# Editing a minibinder against a TetR family regulator

The target is a transcriptional regulator of the TetR family, or possibly one domain of it. Its binding site is mostly helical, with aromatic and aliphatic side chains alongside polar residues and a charged loop.

Target sequence: MSPKTKFSKEEIVHAAFEIAKEEGFSGITARSVAKRLGCSVAPIYVNFANIDDLTAAVVERVFALSNELTAAQDGEDMFAKIGKASLEFARQYPVLFRELALQPNPYMASYESVEKAMVDAMGGDENMRDWSVEQRKRLFLKLRVFQTGLSAMVATGNIPAWLDEQGAEELLLEVGEELFRLQQMKREEER

The binder is a 65-residue minibinder with two helices.

Starting sequence: SVQLTKQRYVKMILEKAEQVKKNSERIKELEKEGGEENKKIIKELRKENRLLIYEMIMLYMIFVN

Computed backbone of the complex, before any changes:
């Protein structure tokens, strides 16, 4: 039996994903993937027209992983599940988190479009349907800031020793509940 | 590159947002027509929109932030 000389698309994507997990997406090159697999670059280009196509497949794999992490969380509240999954992503894939979440984003206009879409979607929630756009925008911003800060502490390991993994999740959910209730109390006072 | 990767995630979010918009417009049309079969279609479109919105939130919070 000769040594392995052929690789499936899935095997190549997996190797690229492992590189991304360790070094970030910037680490994915034909050379680095070939080195990981123990082959020349040829099998990679048999399966992918270029390295960007391989990177796109890894992008989809990481998104599928985020869906899996969310589905694994307990409870019925999808916002809470997504929040917990975000912390888990930062914990398990800290290099990817730092690369994706903590580097400058030159696409600020795209962020504004996404923020509008997210804020509008929150208006479909029965608990916030009577909230103004500005009230939803501010709540979403407060949640983002807290989530990003806590995730960064998790990803770097800079978490107080008294706060274990479950405690961090409980803190995230507690802060989210407190921010929501405070905004609701303010609205009721203005009536 | 990292920049292209972020752009791919942003594109995924915006594509899902456009689908939500299309579904919402379709729901409005079906509501005007009425009928029992249209109520079933509306229910399925609303379920699809909820899933799309959750996926957008997840992409945003994990990958684009």
């Amino acid at each position: 039996m000769s040594p392995k000389t052929k690789f499936s698309k899935e095997e190549i994507v997996h190797a690229a994903f492992e590189i991304a997990k360790e070094e970030g997406f910037s680490g994915i090159t034909a050379r680095s993937v070939a080195k990981r697999l123990g082959c020349s670059v040829a099998p990679i280009y048999v399966n992918f027209a270029n390295i960007d196509d391989l990177t796109a497949a890894v992008v989809e794999r990481v998104f599928a992983l985020s869906n899996e992490l969310t589905a694994a969380q307990d409870g019925e509240d999808m916002f809470a599940k997504i929040g917990k999954a975000s912390l888990e992503f930062a914990r398990q894939y800290p290099v990817l988190f730092r690369e994706l979440a903590l580097q400058p984003n030159p696409y600020m206009a795209s962020y504004e479009s996404v923020e509008k879409a997210m804020v509008d979607a929150m208006g479909g929630d029965e608990n916030m349907r009577d909230w103004s756009v500005e009230q939803r925008k501010r709540l979403f911003l407060k949640l983002r800031v807290f989530q990003t800060g806590l995730s960064a502490m998790v990803a770097t390991g800079n978490i107080p020793a008294w706060l274990d993994e479950q405690g961090a999740e409980e803190l995230l959910l507690e802060v989210g509940e407190e921010l929501f209730r405070l905004q609701q109390m303010k609205r009721e006072e203005e009536r | 590159s990292v920049q292209l990767t972020k752009q791919r995630y942003v594109k995924m979010i915006l594509e899902k947002a456009e689908q939500v918009k299309k579904n919402s417009e379709r729901i409005k049309e079906l509501e005007k027509e009425g009928g029992e079969e249209n109520k079933k279609i509306i229910k399925e479109l609303r379920k699809e929109n909820r899933l799309l919105i959750y996926e957008m939130i997840m992409l945003y919070m994990i990958f684009v932030n």

All structures and binding effects here are model predictions, and none is an experimental finding. Each round edits the binder and is compared with the current lead, the best design up to that point.

## Contacts along both binder helices

Round 1 is L59F, in helix 2, where the leucine rests against target F63. Predicted affinity after the edit is about unchanged, so the starting design remains the current lead. The phenylalanine keeps that contact and reaches target Y111, but binder L14 and M56 lose contacts, which may offset the gain.

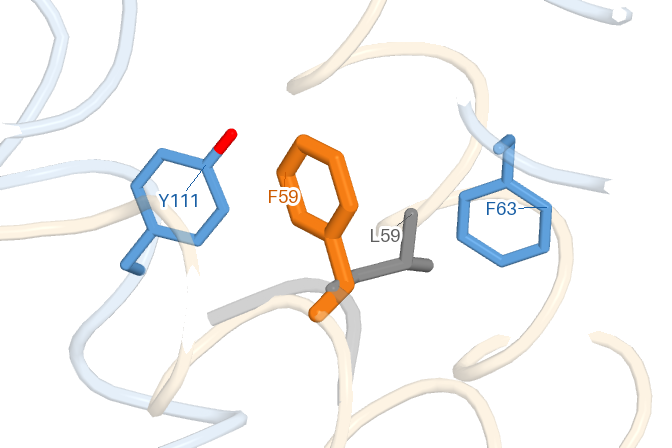
L59F beside target F63 and Y111, with the old side chain in gray, the new one in orange and target residues in blue. In every panel, a dashed line is a polar contact in that particular model; only those that persist from model to model count as bonds in the text.

Round 2 is Q7M, in helix 1. The glutamine lies against target Y107 and hydrogen-bonds to it. Modelled binding stays level, and the edit is not kept. Methionine touches the same ring without the hydrogen bond, suggesting that this bond is dispensable.

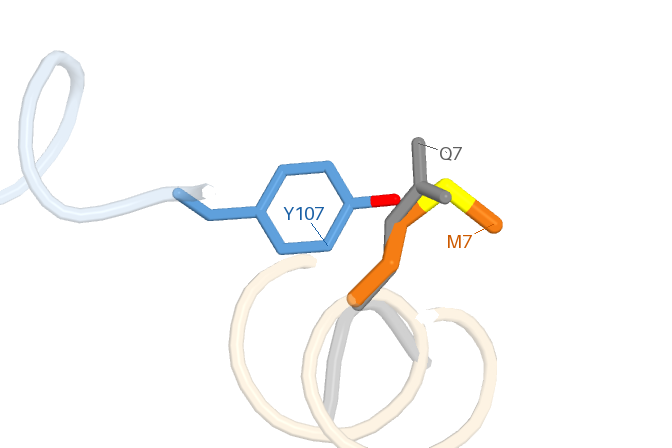
Q7M beside target Y107.

Round 3 pairs V2M with M12I in helix 1, where V2 touches target E99 and M12 touches target F63. In simulations, the variant is predicted to bind less favorably than the current lead, and it is set aside. Its placement on the target is uncertain, so contacts cannot explain the result.

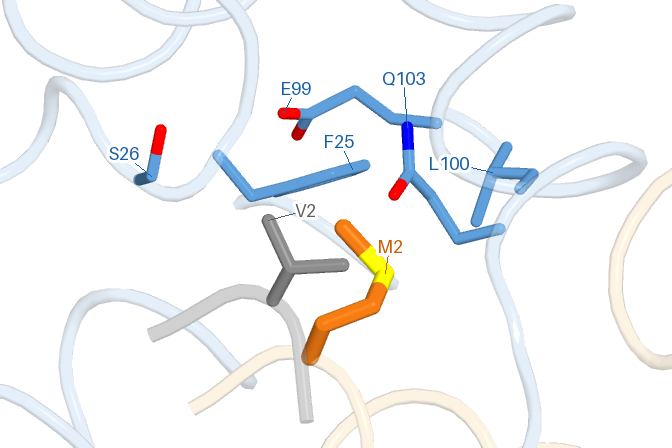
V2M with target F25, S26, E99, L100 and Q103.

Round 4 evaluates R8H and Y54L. R8 hydrogen-bonds to the backbone of target D52 and lies over target A56 and V59, while Y54, in helix 2, meets target M78 and I82. This binder is predicted to bind more weakly than the current lead and is dropped. Both side chains become shorter, but without a reliable model of the complex the cause stays open.

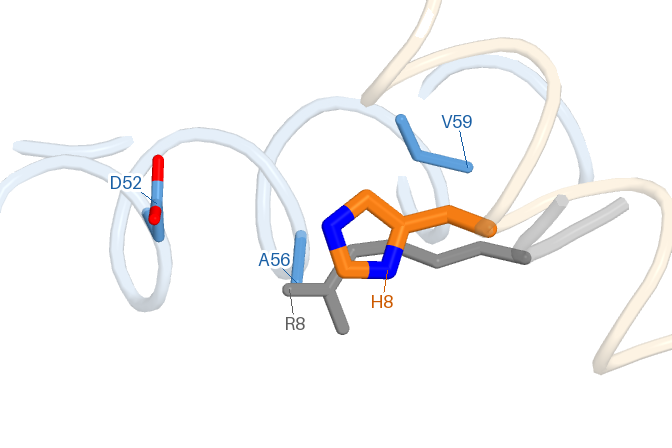
R8H with target D52, A56 and V59.

## The end of helix 2 and its surroundings

Round 5 combines K28R and I57W. K28, in helix 1, has no consistent partner, and I57 sits against target F79, I82 and M118. Judged against the current lead, the pair confers greatly improved predicted binding, and both edits carry forward.

The tryptophan spans target F79, M118, F140, L143, R144 and Q147, and hydrogen-bonds to the last of these. R28 only grazes target R129, while binder R8 and Y9 gain polar links to target E60. The likeliest explanation is that the indole fills a roomy pocket and supplies a hydrogen-bond donor, though neither edit is tested alone.

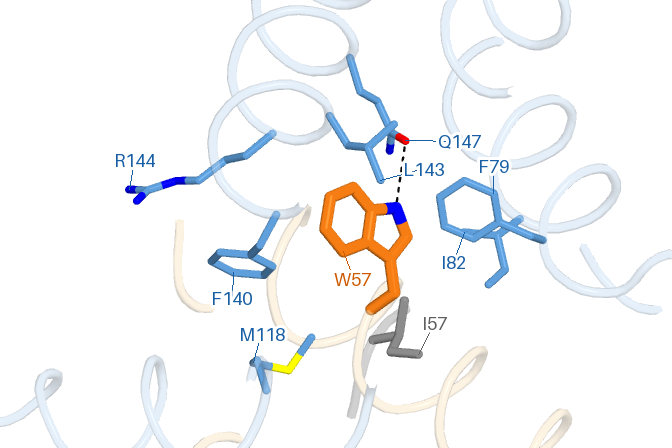
I57W among target F79, I82, M118, F140, L143, R144 and Q147.

Round 6 makes V10K and I62E. V10, in helix 1, touches target Y111 and V114, and I62 brushes target S66, L100 and A101. Predicted affinity is sharply reduced, and neither edit stays. K10 meets target S110 and V114, while E62 touches target S86 and hydrogen-bonds to target S66. That bond probably cannot repay the cost of moving charges out of water into largely nonpolar surroundings.

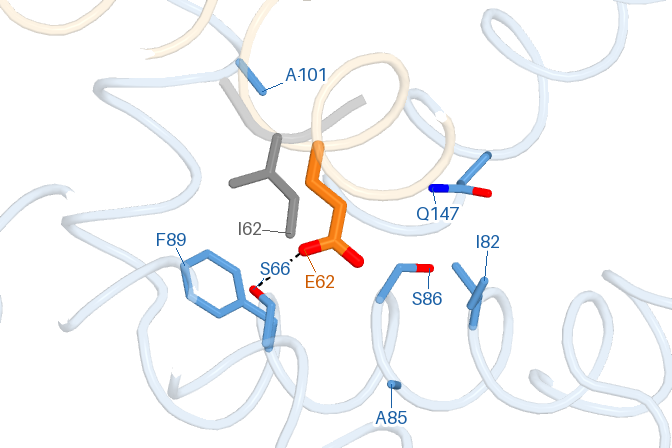
I62E with nearby target residues including S66, S86, F89 and A101.

Round 7 is L59M, at the leucine facing target F63. Computed binding holds level, and the leucine stays. Methionine meets the same ring. Taken with round 1, this suggests that several hydrophobic shapes serve about equally here.

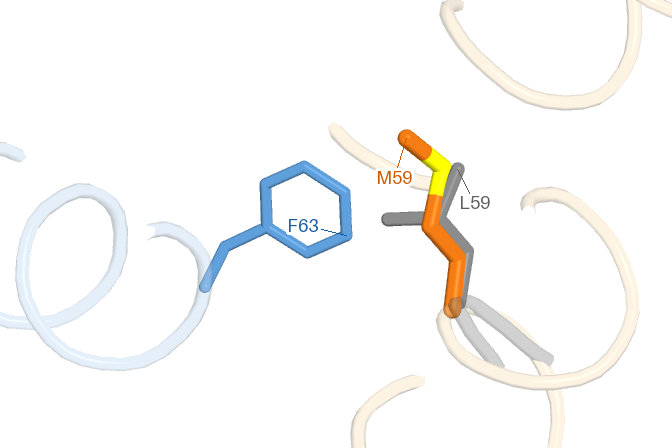
L59M beside target F63.

Round 8 makes V10L and I62F, replacing the valine against target Y111 and V114 and the isoleucine near target S66, L100 and A101. The variant is predicted to bind less favorably than the current lead and is not kept.

L10 retains the valine's partners, and F62 contacts target S66, L69, A85, S86 and F89. However, the binder shifts, and its R8 and Y9 lose their links to target E60. Added bulk at one or both positions may be displacing it.

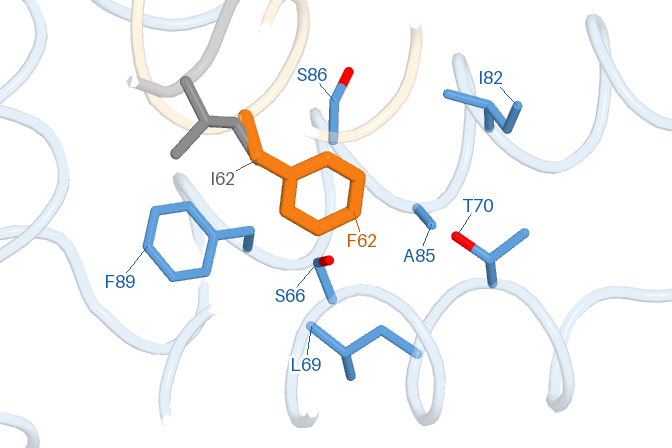
I62F with nearby target residues including S66, L69, A85, S86 and F89.

## The binder's N-terminus and central face

Round 9 evaluates S1Y, at the terminal serine that lightly touches target D52 and T55. This binder is expected to bind more weakly than the current lead, so serine stays. Tyrosine makes fuller contact with both residues and adds target F25. These contacts do not explain the decline.

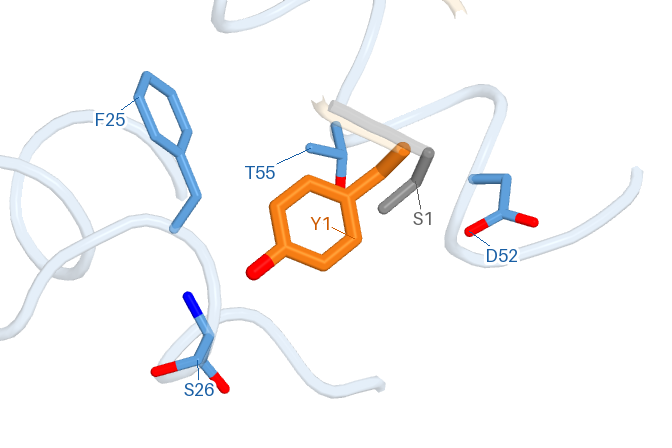
S1Y with target F25, S26, D52 and T55.

Round 10 pairs W57L with M61S in helix 2. W57 occupies the pocket between target F79 and Q147, and M61 lies along target R144 and Q147. Relative to the current lead, the pair confers greatly diminished predicted binding and is rejected.

Leucine reaches only target F79, I82 and M118, as the original isoleucine did, and serine just skims target I82, S86 and Q147. An underfilled pocket and the missing indole hydrogen bond are plausible causes, consistent with round 5, but each edit's share is unknown.

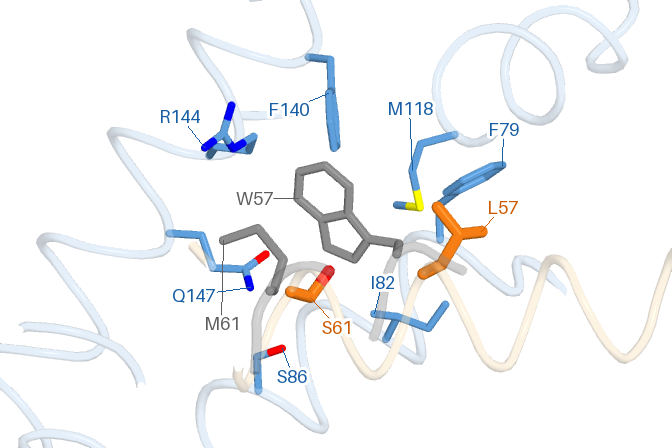
W57L and M61S among target F79, I82, S86, M118, F140, R144 and Q147.

Round 11 is M56Y, at a helix 2 methionine touching target M118 and A121. Modelled affinity is much reduced, and methionine stays. Tyrosine keeps only target M118, and the binder moves, losing polar links to target E60 and the L100 backbone. The rigid ring probably fits poorly in a space that a flexible chain can follow.

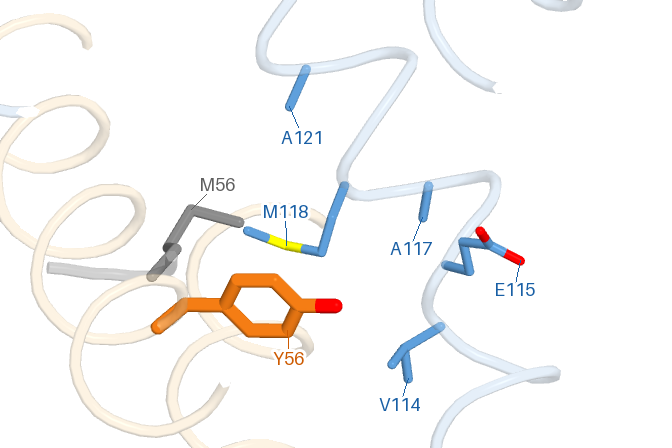
M56Y with target V114, E115, A117, M118 and A121.

Round 12 makes Y9W and I13N in helix 1. Y9 touches target V59 and F63 and hydrogen-bonds to target E60, while I13 rests on target V114. Predicted binding drops steeply, and both edits are discarded.

W9 retains only target F63, N13 stays against target V114, and the binder's N-terminal contacts rearrange. The larger ring may crowd the interface, the polar amide may suit its nonpolar neighbor poorly, or both.

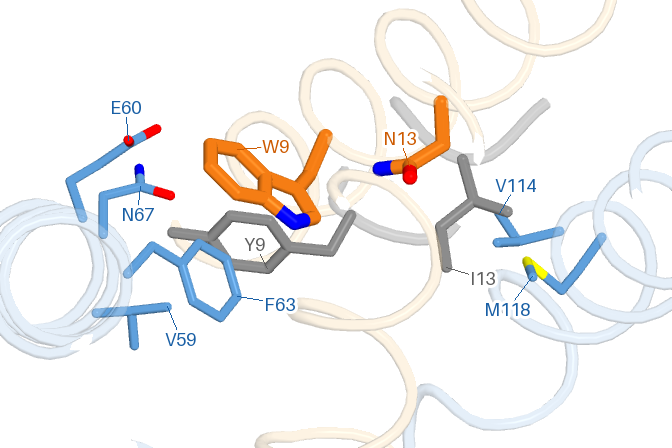
Y9W and I13N with target V59, E60, F63, N67, V114 and M118.

## The target's charged loop and the patch around its V59

Round 13 combines T5V and R46F. T5, in helix 1, touches target V59. R46, in helix 2, forms a salt bridge with target E126 but sits near the positive target R129. In simulations, the variant is predicted to bind more favorably than the current lead, which it replaces.

V5 contacts target F25 and V59, and F46 lies across target D125, E126 and R129. Better nonpolar contact at position 5 or relief of charge repulsion at 46 could account for the gain. It comes despite the loss of polar links to target E126 and E60.

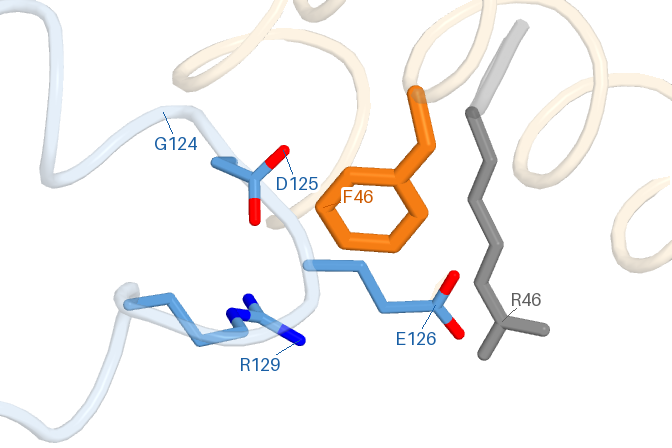
R46F beside target G124, D125, E126 and R129.

Round 14 evaluates Y9A. The tyrosine now touches target V59 and hydrogen-bonds to its backbone. This binder is predicted to bind more strongly than the current lead, and the edit carries forward.

Alanine meets target F63, while binder L4, V5 and K6 gain contacts with target T55, L100 and N105, respectively. A few other contacts are lost. A small side chain may let helix 1 settle more comfortably, which would also fit the outcome of the pair containing Y9W.

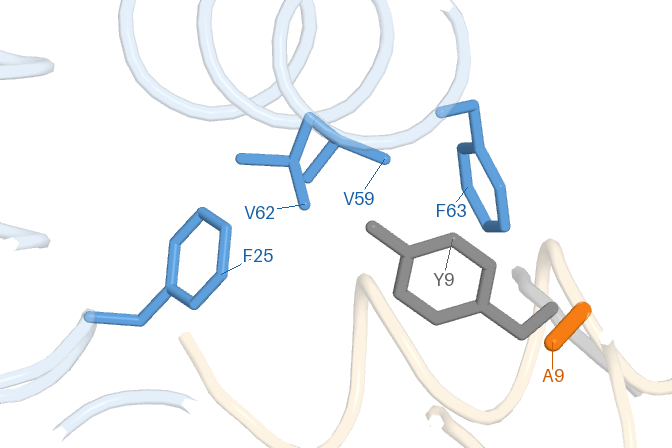
Y9A with target F25, V59, V62 and F63.

## Around target V114 and F63

Round 15 is V64L, at the end of helix 2, where the valine's backbone hydrogen-bonds to target N105. Against the current lead, the edit confers no clear change in computed binding and is not kept. Leucine touches target V114 but loses the hydrogen bond, possibly an even trade.

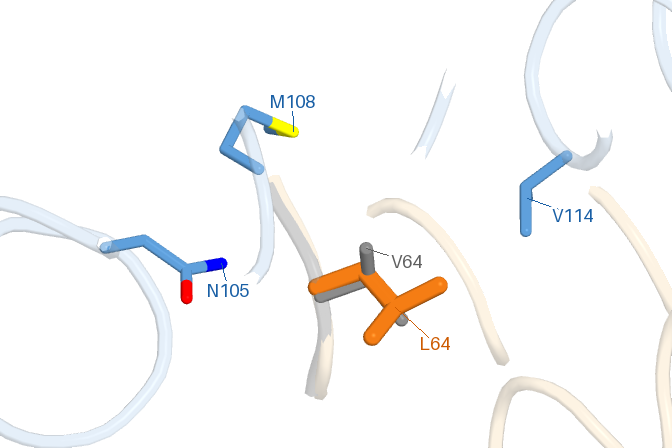
V64L with target N105, M108 and V114.

Round 16 pairs R8K with M58S. R8 now touches target V59 and F63 and forms a salt bridge with target E60. M58, in helix 2, meets target S66 and I82. Predicted affinity is essentially unchanged, and the current lead stands. Lysine preserves the salt bridge, while serine makes only glancing contacts, suggesting that bulk at 58 is not essential in this setting.

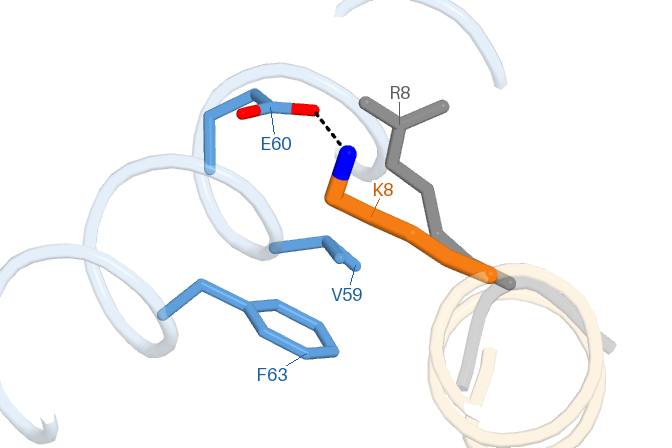
R8K beside target V59, E60 and F63.

Round 17 makes V10M and L14I in helix 1. V10 rests on target V114, and L14 grazes target A117. Modelled binding stays level, and neither edit is kept. M10 extends to target S110 and Y111, and both new side chains touch target V114. This surface seems to tolerate these hydrophobic replacements without rewarding the extra contact.

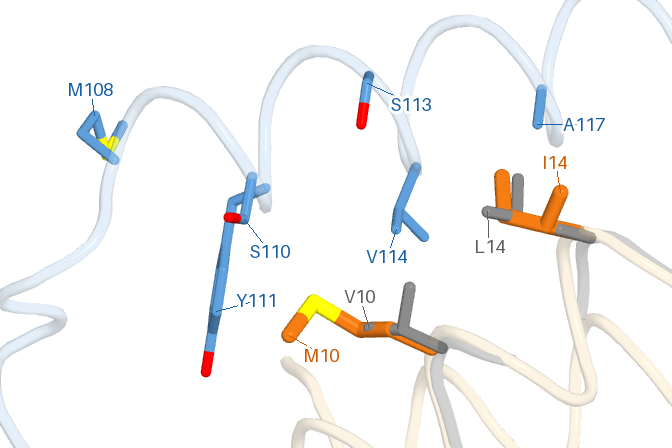
V10M and L14I with target M108, S110, Y111, S113, V114 and A117.

Round 18 combines R50D and Y60K in helix 2. R50 forms a salt bridge with target D125. Y60 nestles among target Y111, V114, M118, F140 and R144, hydrogen-bonding to the tyrosine and arginine. The variant is predicted to bind far less favorably than the current lead and is rejected.

D50 places a negative charge beside target D125. K60 gains a salt bridge with target E115, but it sits near the positive target R144 and gives up most of the ring's contacts. Repulsion and lost packing probably both contribute, though the edits cannot be separated.

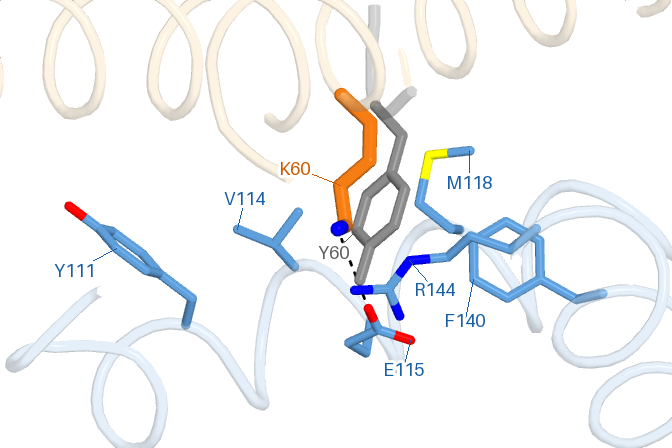
Y60K among target Y111, V114, E115, M118, F140 and R144.

## The whole interface

The best design is the round 14 variant, carrying T5V, Y9A, K28R, R46F and I57W. It is predicted to bind far better than the start, and its interface is modelled with confidence.

Final sequence: SVQLVKQRAVKMILEKAEQVKKNSERIRELEKEGGEENKKIIKELFKENRLLIYEMWMLYMIFVN

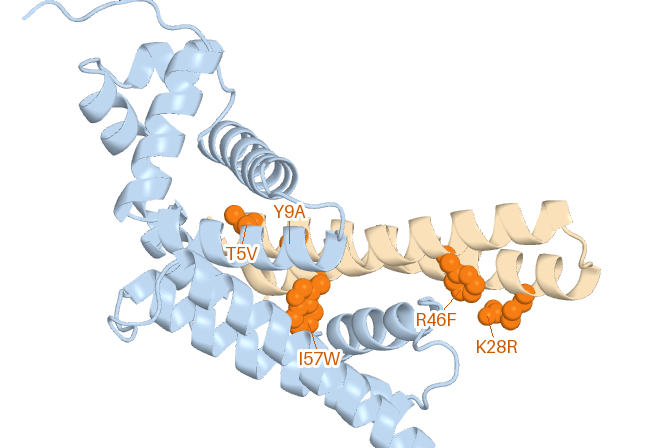
The final complex, with the target in pale blue, the binder in pale orange and side chains that differ from the start as orange spheres.

The predictions favor a binder anchored by helix 2. Tryptophan at 57 reaches toward target F140 and Q147, supported by tyrosine at 60 and methionines at 56 and 61. At the charged loop, the favored design sets arginine at 50 against target D125 and an uncharged ring at 46 near target R129. On helix 1, it has valine at 5, a small residue at 9, and a positive side chain at 8 facing target E60. Of these preferences, only those at 9 and 56 rest on single edits.

Binder positions 7, 59 and 64 accept the hydrophobic replacements tried with little predicted change. The predictions disfavor tyrosine at 1 or 56. They also disfavor the paired edits that shrink 57 and 61, add charge or bulk at 10 and 62, enlarge 9 while making 13 polar, or bring like charges near the target at 50 and 60.